# Shaping a nanobody against phosphoribosylpyrophosphate synthetase

The target is phosphoribosylpyrophosphate synthetase from Bacteroidota.

Target sequence: MVQYNDMVQALKDLRQRGYSMDFSLLPDCLYCASRSLKLKPEDFTVTETHRFESLDSSPDNNAVIYAISSNDSKNKGVLVDAYGTYAEEMTHEMAKKLSAT

Starting nanobody, numbered sequentially along the chain: QVQLQESGGGLVQAGGSLRLSCTTSGFIADIPVLSWFRQAPGEEREFVGEISTILDKTRYADSVKGRFTISRDNAKNTFYLQMNSLKTEDTAVYYCARNLANRAGVTGLIFYDPWGQGTQVTVSS

The predicted pose of the binder on its target:
């Protein structure tokens, strides 16, 4: 598993490796605006999880990047989670799916 | 990587209005959340407001609510900040920035990349 020290570099590398879609988190799905595509929890797999913690330990500066592949392997992209803020905005099924990795 | 460029800053008298533009090098539909910040000399960058293109909703800092409006023009790949009823305390360099988390309410500045170069707004009494 590749380790990244920098969130921006991680996003650049993931795009070069085919994770070119940018997903938004909705309560019950992932959404890609440029493709008008929604992926329900049963439609995708988290293939990589990359965690970034700030040096000052502020939770506002922590991040998780999820590399996402649709289960048919046709749609690959990233979800950037501003750590500590997503859990109250999603369904239980979405939270379990993202945390299983 | 998308590039952002602000324009429309200048000198304006208190009570006046000014409209800032944030032009993108890519399609603005590929930017689900775009935020405006400002920075007065000696201060940290301060959130002004944001627009979610997915939800078609805006959110503003308390200090500018009712005076500032964010909008967009997809055909021109441009976001706007309309500033009305300007006060001397609105004097700052204004920046637009892309929200990497693609969701509203993100507070950490590390989640914003890229930033525009900034445009100066000066409000005289």
């Amino acid at each position: 598993m590749v380790q990244y020290n920098d969130m921006v570099q991680a996003l650049k590398d993931l795009r070069q490796r085919g994770y070119s879609m940018d997903f938004s988190l909705l309560p019950d799905c992932l959404y890609c605006a440029s493709r008008s595509l929604k992926l329900k929890p049963e439609d995708f797999t988290v293939t990589e999880t990359h965690r970034f913690e700030s040096l000052d330990s502020s939770p506002d500066n922590n991040a998780v990047i999820y590399a996402i592949s649709s289960n048919d392997s046709k749609n690959k992209g990233v979800l950037v989670d501003a750590y500590g803020t997503y859990a109250e905005e999603m369904t239980h099924e979405m939270a379990k799916k993202l945390s299983a990795t | 990587q998308v590039q952002l460029q602000e324009s429309g800053g200048g000198l304006v008298q208190a009570g006046g209005s000014l409209r800032l533009s944030c032009t993108t090098s890519g399609f603005i539909a590929d930017i689900p959340v775009l935020s405006w910040f400002r920075q007065a000399p000696g201060e940290e960058r301060e959130f002004v407001g944001e627009i979610s293109t997915i939800l078609d909703k805006t959110r503003y800092a308390d200090s500018v609510k009712g005076r500032f409006t964010i909008s967009r023009d997809n055909a021109k790949n441009t976001f706007y900040l309309q500033m009305n009823s300007l006060k001397t305390e609105d004097t700052a360099v204004y920046y637009c920035a892309r929200n990497l988390a693609n969701r509203a309410g993100v507070t950490g500045l590390i989640f914003y990349d890229p930033w525009g170069q900034g445009t100066q707004v000066t409000v005289s009494s």

All structures and effects on binding described here are computed predictions, not laboratory measurements.

## CDR3 near target Leu11 and Ser24

The first mutant is Leu100Tyr, which replaces a CDR3 leucine resting against Leu11 in a target helix. The change is predicted to impair binding, so the starting design remains the parent, the best design so far and the basis of the next mutant. No reliable pose emerges, though a bulky aromatic ring may fit poorly where leucine sits.

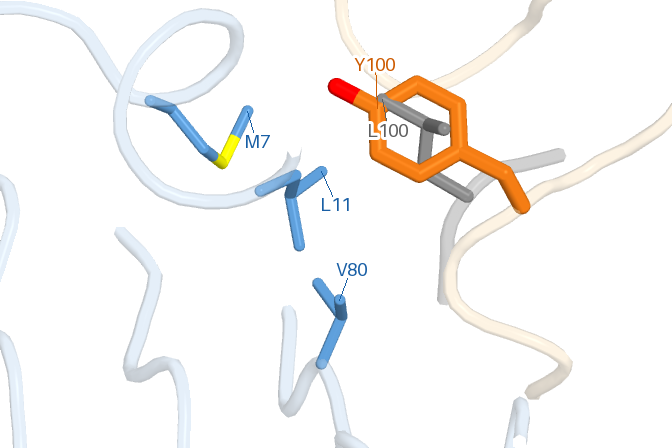
Leu100Tyr is shown with the old side chain in gray, the new one in orange, and target Met7, Leu11 and Val80 in blue. Dashes in these pictures mark polar contacts in a single prediction; the description keeps to bonds found in a majority of the models.

Asn102Ser shortens a CDR3 residue that hydrogen bonds to the backbone of target Phe23 and lies against Ser24. Predicted binding is essentially unchanged, and the parent stays. Serine keeps the Ser24 contact but not the hydrogen bond, and the salt bridge from binder Arg98 to target Asp22 also goes. New contacts, including a backbone hydrogen bond from binder Leu109 to target Asn61, may compensate.

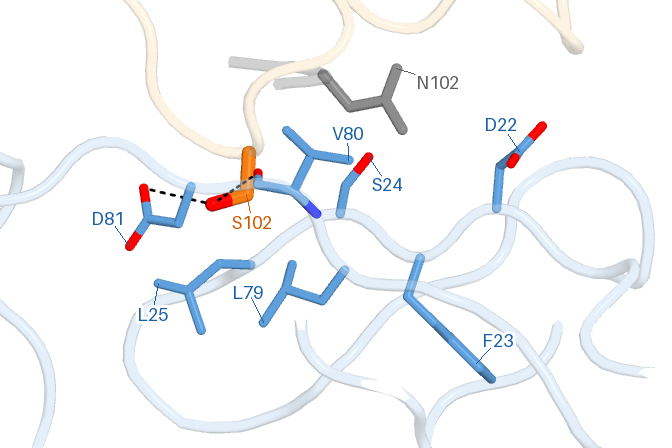
Asn102Ser is shown with target Asp22, Phe23, Ser24 and their neighbors.

Leu100Asp puts an acid in place of the leucine that meets target Leu11. The calculation strongly disfavors it and yields no trustworthy pose. The likely cost is placing a charge against a hydrophobic patch, and leucine is retained.

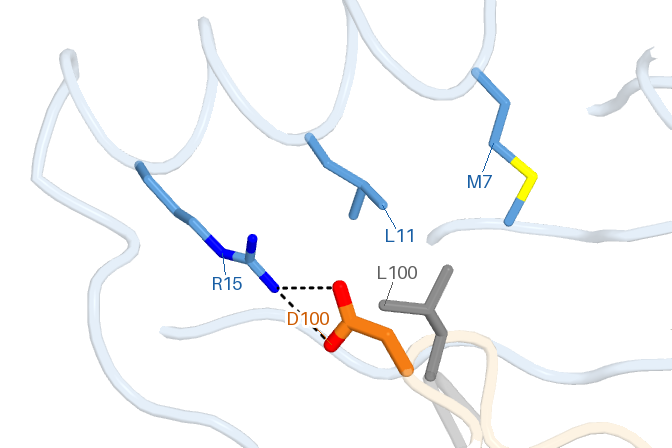
Leu100Asp is shown near target Met7, Leu11 and Arg15.

## CDR3 around target Asp60 and Asn61

Ile110His and Phe111Met come together. In the parent, both residues touch target Asn61, and Phe111 also reaches target Met7, Ala63, Val80 and Ala82. Predicted binding is reduced, and the pair is dropped. The mutant's placement is uncertain; methionine may fill this largely nonpolar site less well than a ring, but either change could be responsible.

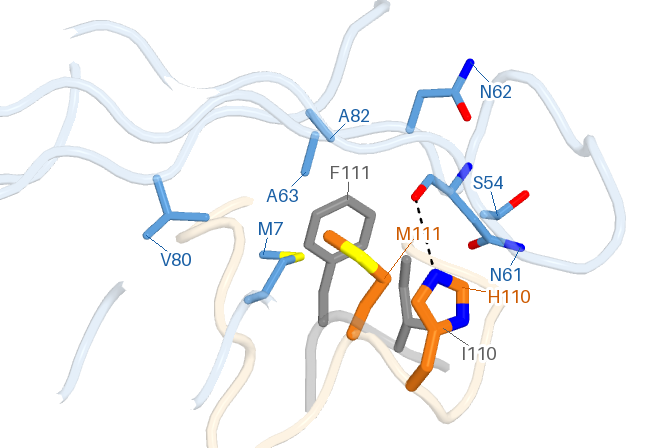
Ile110His and Phe111Met are shown among target residues including Met7, Asn61, Ala63, Val80 and Ala82.

The next mutant combines Thr107Ser and Gly108Asp. Binder Thr107 hydrogen bonds to target Asp60, while Gly108 only grazes target Asp60 and Asn61. The pair is disfavored by the calculation and left behind. There is no dependable pose to inspect, so repulsion between the new aspartate and Asp60 is only a plausible explanation.

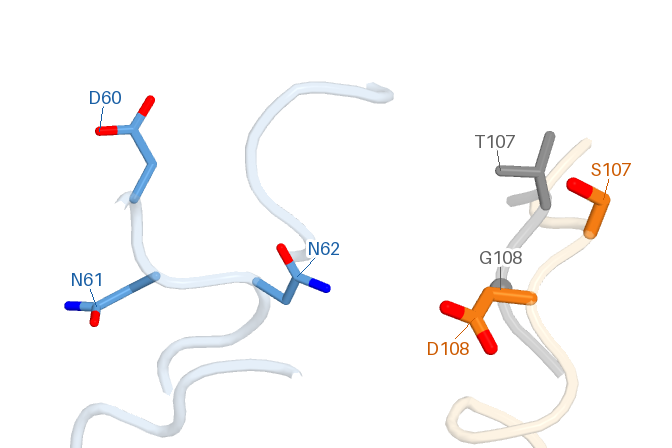
Thr107Ser and Gly108Asp are shown beside target Asp60, Asn61 and Asn62.

Ile110Val trims the side chain lying against target Asn61. Predicted binding stays about level, so isoleucine remains. Valine makes the same contact, and the backbone of binder Gly108 gains a hydrogen bond to target Tyr83. The extra carbon of isoleucine appears dispensable.

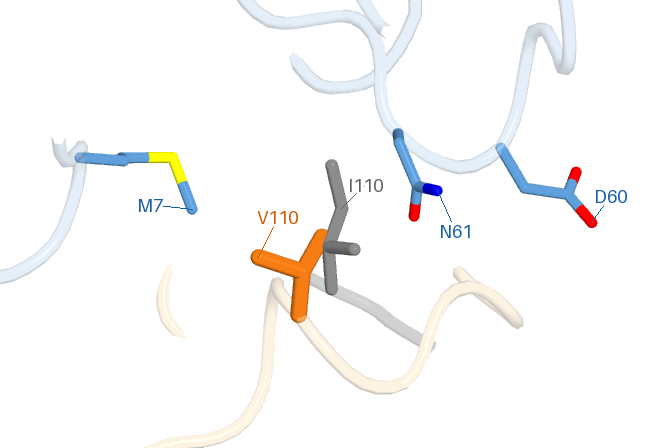
Ile110Val is shown with target Met7, Asp60 and Asn61.

Gly108Ser adds a small polar side chain where the binder brushes target Asp60 and Asn61. The calculation has no clear preference, and the parent stands. Serine rests against Asp60 and hydrogen bonds to its backbone and to Asn61. These bonds may do little more than replace bonds to water.

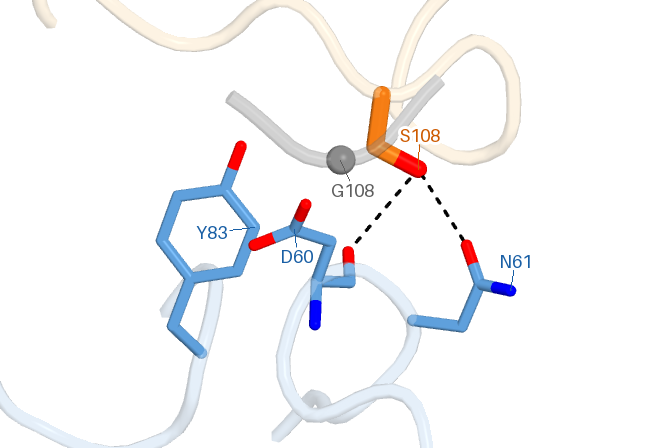
Gly108Ser is shown with target Asp60, Asn61 and Tyr83.

## Near target Leu25, Tyr86 and Asn61

Leu55Arg in CDR2 and Ala104Leu in CDR3 alter two residues that have no consistent contact with the target. Together they are predicted to improve binding, and this mutant becomes the parent. Arg55 lightly touches target Leu25, Leu26 and Pro27, Leu104 just reaches target Tyr86, and binder Asn102 gains a hydrogen bond to target Asp22. The longer side chains may extend the interface, although neither can be credited alone.

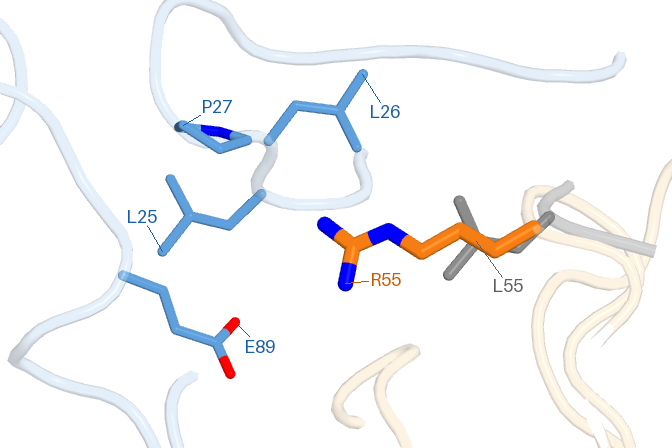
Leu55Arg is shown with target Leu25, Leu26, Pro27 and Glu89.

Ile110Arg swaps the hydrophobic residue on target Asn61 for a long, charged one. Predicted binding is about the same, and the change is not kept. Arginine preserves the contact and adds a hydrogen bond to the Asn61 backbone, while binder Gln1 meets target Arg15. As the valine mutant also suggests, position 110 seems to accept varied chemistry.

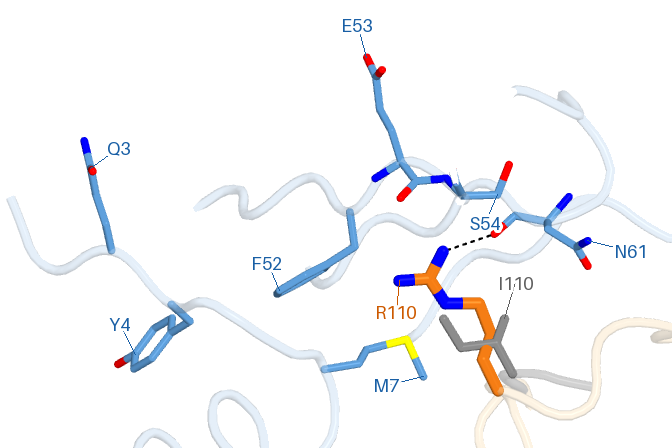
Ile110Arg is shown with target Asn61 and nearby residues including Tyr4, Met7 and Glu53.

Leu104Phe places a ring where leucine skims target Tyr86. The calculation treats it as roughly neutral, so leucine stays. Phenylalanine sits more fully against Tyr86, and binder Thr107 and Gly108 form backbone hydrogen bonds with target Tyr83 and Asp60, respectively. Binder Phe111 loses target Val80, however, which may offset those gains.

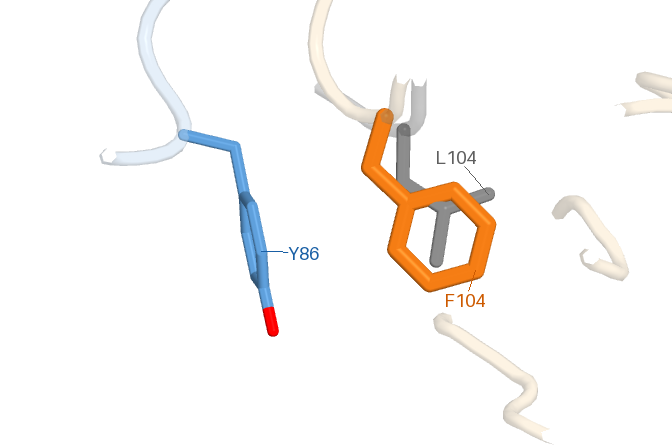
Leu104Phe is shown beside target Tyr86.

## Around target Asp22 and the adjoining surfaces

Asn102Asp is paired with Phe111Leu. The parent's Asn102 hydrogen bonds to target Asp22 and the Phe23 backbone and touches Ser24, while its Phe111 nestles among target Met7, Asn61, Ala63, Val80 and Ala82. Predicted binding is greatly reduced, and the parent is kept. The mutant cannot be placed with confidence. An acid facing Asp22 and a smaller side chain at 111 could both contribute.

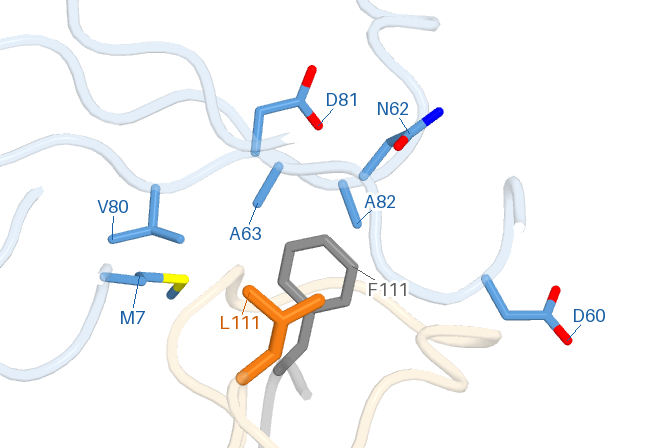
Phe111Leu is shown among target residues including Met7, Ala63, Val80 and Ala82.

Ile54Ser and Asn102His replace the CDR2 residue on target Tyr31 and the asparagine that engages target Asp22, Phe23 and Ser24. This mutant is predicted to impair binding and is set aside. Histidine still touches all three residues, hydrogen bonding to Ser24 instead of Asp22, whereas Ser54 has no lasting contact. Lost hydrophobic packing on Tyr31 is a reasonable suspect, though the histidine may share the blame.

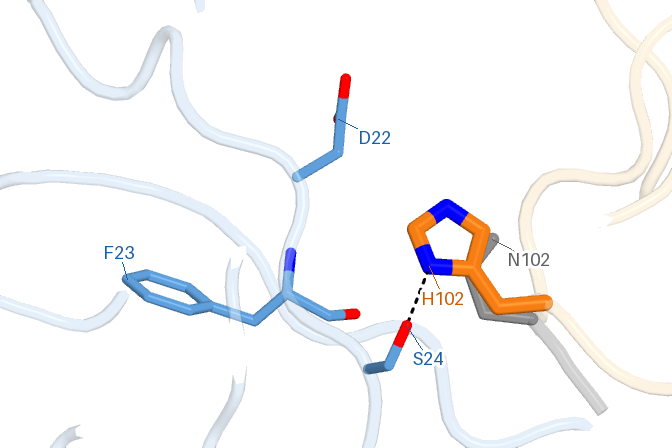
Asn102His is shown with target Asp22, Phe23 and Ser24.

Leu104Gly removes the side chain that lightly contacts target Tyr86. It is strongly disfavored by the calculation and discarded. Glycine makes no steady contact, binder Asn102 loses its bond to target Asp22, and binder Asp30 leaves target Ser34, although new hydrogen bonds form to target Thr85 and Tyr86. Losing so light a contact hardly explains so large an effect; glycine may also make CDR3 too flexible.

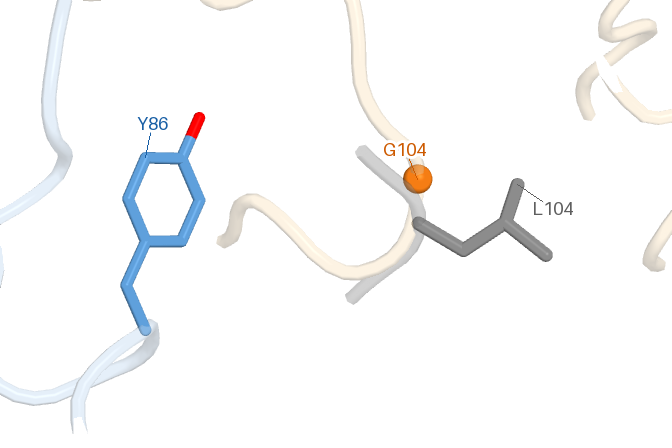
Leu104Gly is shown beside target Tyr86.

Arg98Lys exchanges one positive residue for another at the CDR3 salt bridge to target Asp22. Predicted binding is improved, making this mutant the parent. Lysine keeps the salt bridge, and binder Asp30 loses its contact with target Ser34. The contacts do not explain the gain, though lysine may fit the available space more easily.

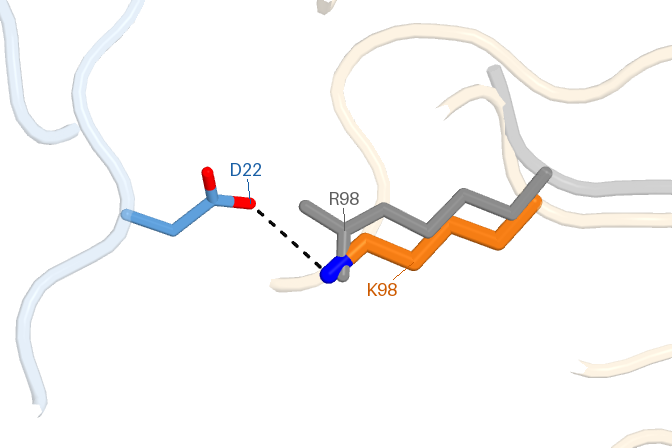
Arg98Lys is shown with target Asp22.

## CDR2 and the CDR3 contacts around target Ala82

Ser52Asp introduces a charge at a CDR2 position with no regular target contact. The calculation favors it, and it is carried forward in the new parent. Aspartate makes no steady contact either, so any explanation is indirect, perhaps an effect on loop shape or local charge.

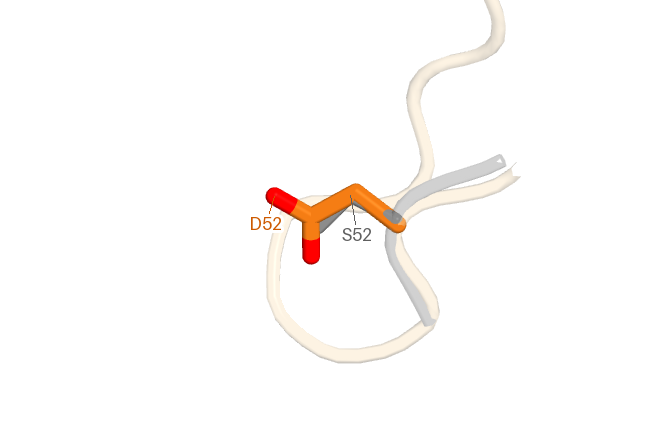
Ser52Asp is shown with no target residue close enough to draw.

Asn102Leu and Phe111Val change both the hydrogen bonding partner of target Asp22 and Phe23 and the ring seated among target Met7, Asn61, Ala63, Val80 and Ala82. The pair is predicted to impair binding severely and is not adopted. Leu102 touches Asp22 and bonds through its backbone to target Ser24, but lacks the asparagine's hydrogen bonds. Val111 scarcely reaches the nonpolar residues around it. New hydrogen bonds elsewhere apparently cannot make up for these combined losses.

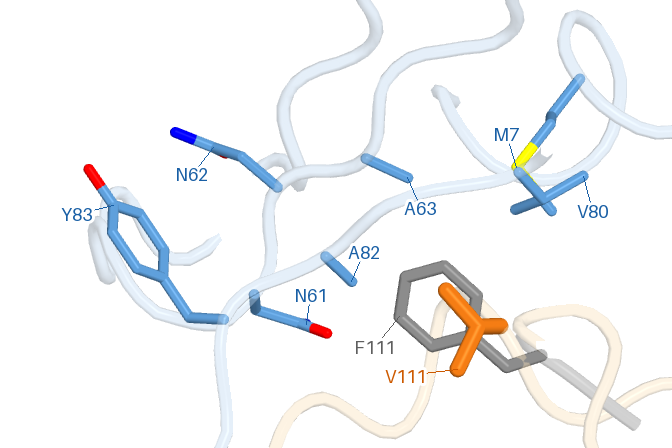
Phe111Val is shown among target residues including Met7, Asn61, Ala63, Val80 and Ala82.

Val106Ile slightly enlarges the CDR3 side chain resting on target Ala82. Predicted binding is effectively unchanged, and valine stays. Isoleucine contacts the same alanine, suggesting that the added carbon finds nothing more to bury.

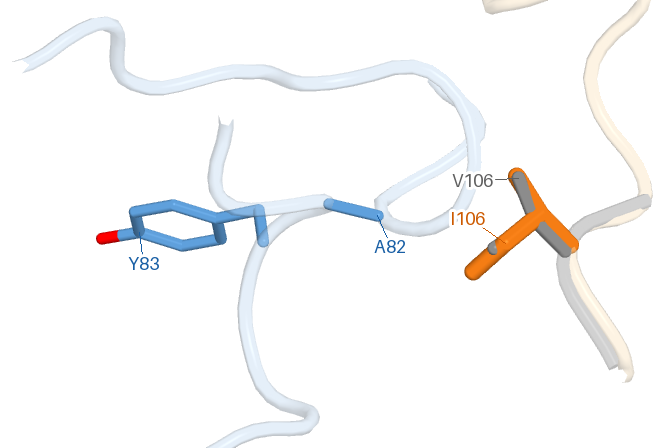
Val106Ile is shown with target Ala82 and Tyr83.

Arg103Pro replaces a CDR3 residue that, in the current parent, hydrogen bonds to target Thr85 and the Ala82 backbone and lies against Tyr86. The change is disfavored by the calculation, so arginine remains. Proline touches all three residues without those hydrogen bonds. Nearby contacts also shift: binder Leu100 trades target Leu11 for Val80, and binder Asn102 trades its bond to target Asp22 for one to the Leu25 backbone. Lost hydrogen bonds and a reshaped loop probably both matter.

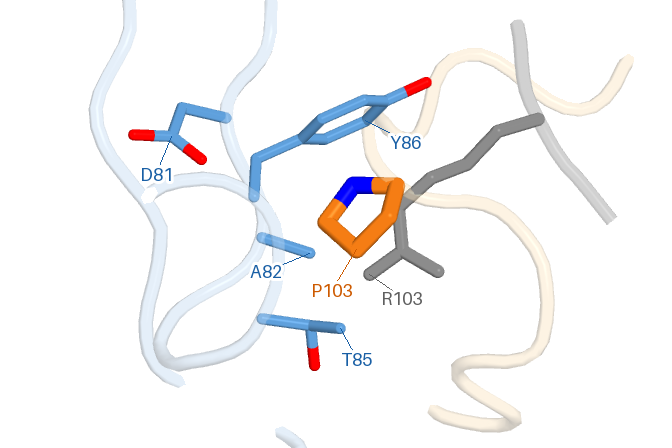
Arg103Pro is shown with the old binder laid onto the new pose, beside target Asp81, Ala82, Thr85 and Tyr86.

Arg55Leu and Val106Asn restore the original CDR2 leucine and make position 106 polar. In the parent, Arg55 hydrogen bonds to the backbone of target Leu25, and Val106 sits on target Ala82. Predicted binding is reduced, and neither change is kept. Leu55 has no stable contact, Asn106 only grazes Ala82, and binder Phe111 loses target Val80. These losses seem to outweigh a salt bridge gained between binder Arg103 and target Glu89, though the two changes cannot be separated.

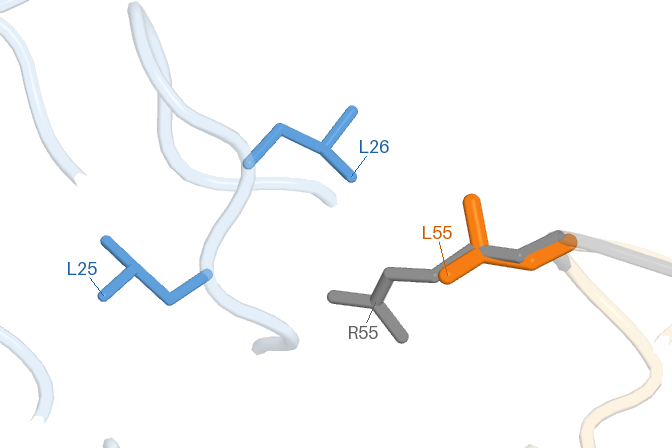
Arg55Leu is shown with target Leu25 and Leu26.

## The whole interface

The best design carries Ser52Asp, Leu55Arg, Arg98Lys and Ala104Leu. Its predicted binding is greatly improved over the start, and its interface is modelled with confidence.

Final nanobody: QVQLQESGGGLVQAGGSLRLSCTTSGFIADIPVLSWFRQAPGEEREFVGEIDTIRDKTRYADSVKGRFTISRDNAKNTFYLQMNSLKTEDTAVYYCAKNLANRLGVTGLIFYDPWGQGTQVTVSS

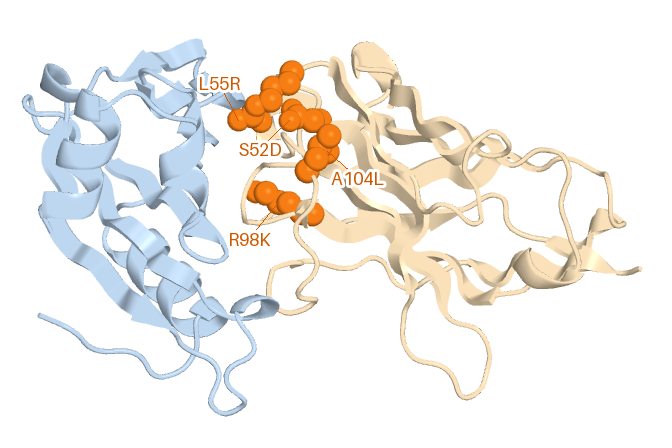
The final complex is shown with the target in pale blue, the binder in pale orange and the side chains that differ from the start as orange spheres.

Against this target, the predictions favor an interface carried mainly by CDR3. Its nonpolar contacts are Leu100 on target Leu11, valine or isoleucine at 106 on target Ala82, and Phe111 among target Met7, Ala63, Val80 and Ala82. Leucine or phenylalanine suits position 104 beside target Tyr86.

The favored polar contacts run from binder Lys98 to target Asp22, from binder Asn102 to target Asp22 and Phe23, from binder Arg103 to target Ala82 and Thr85, and from binder Thr107 to target Asp60. In CDR2, the preferred design has Ile54 on target Tyr31, Arg55 reaching the target Leu25 backbone, and aspartate at 52. Serine at 102 or 108 and valine or arginine at 110 are tolerated without predicted gain.

The predictions argue against tyrosine or aspartate at 100, proline at 103 and glycine at 104. They also disfavor every mutant that replaces Phe111, puts serine at 54, adds an acid at 108, or combines Leu55 with Asn106, although that evidence comes only from paired changes.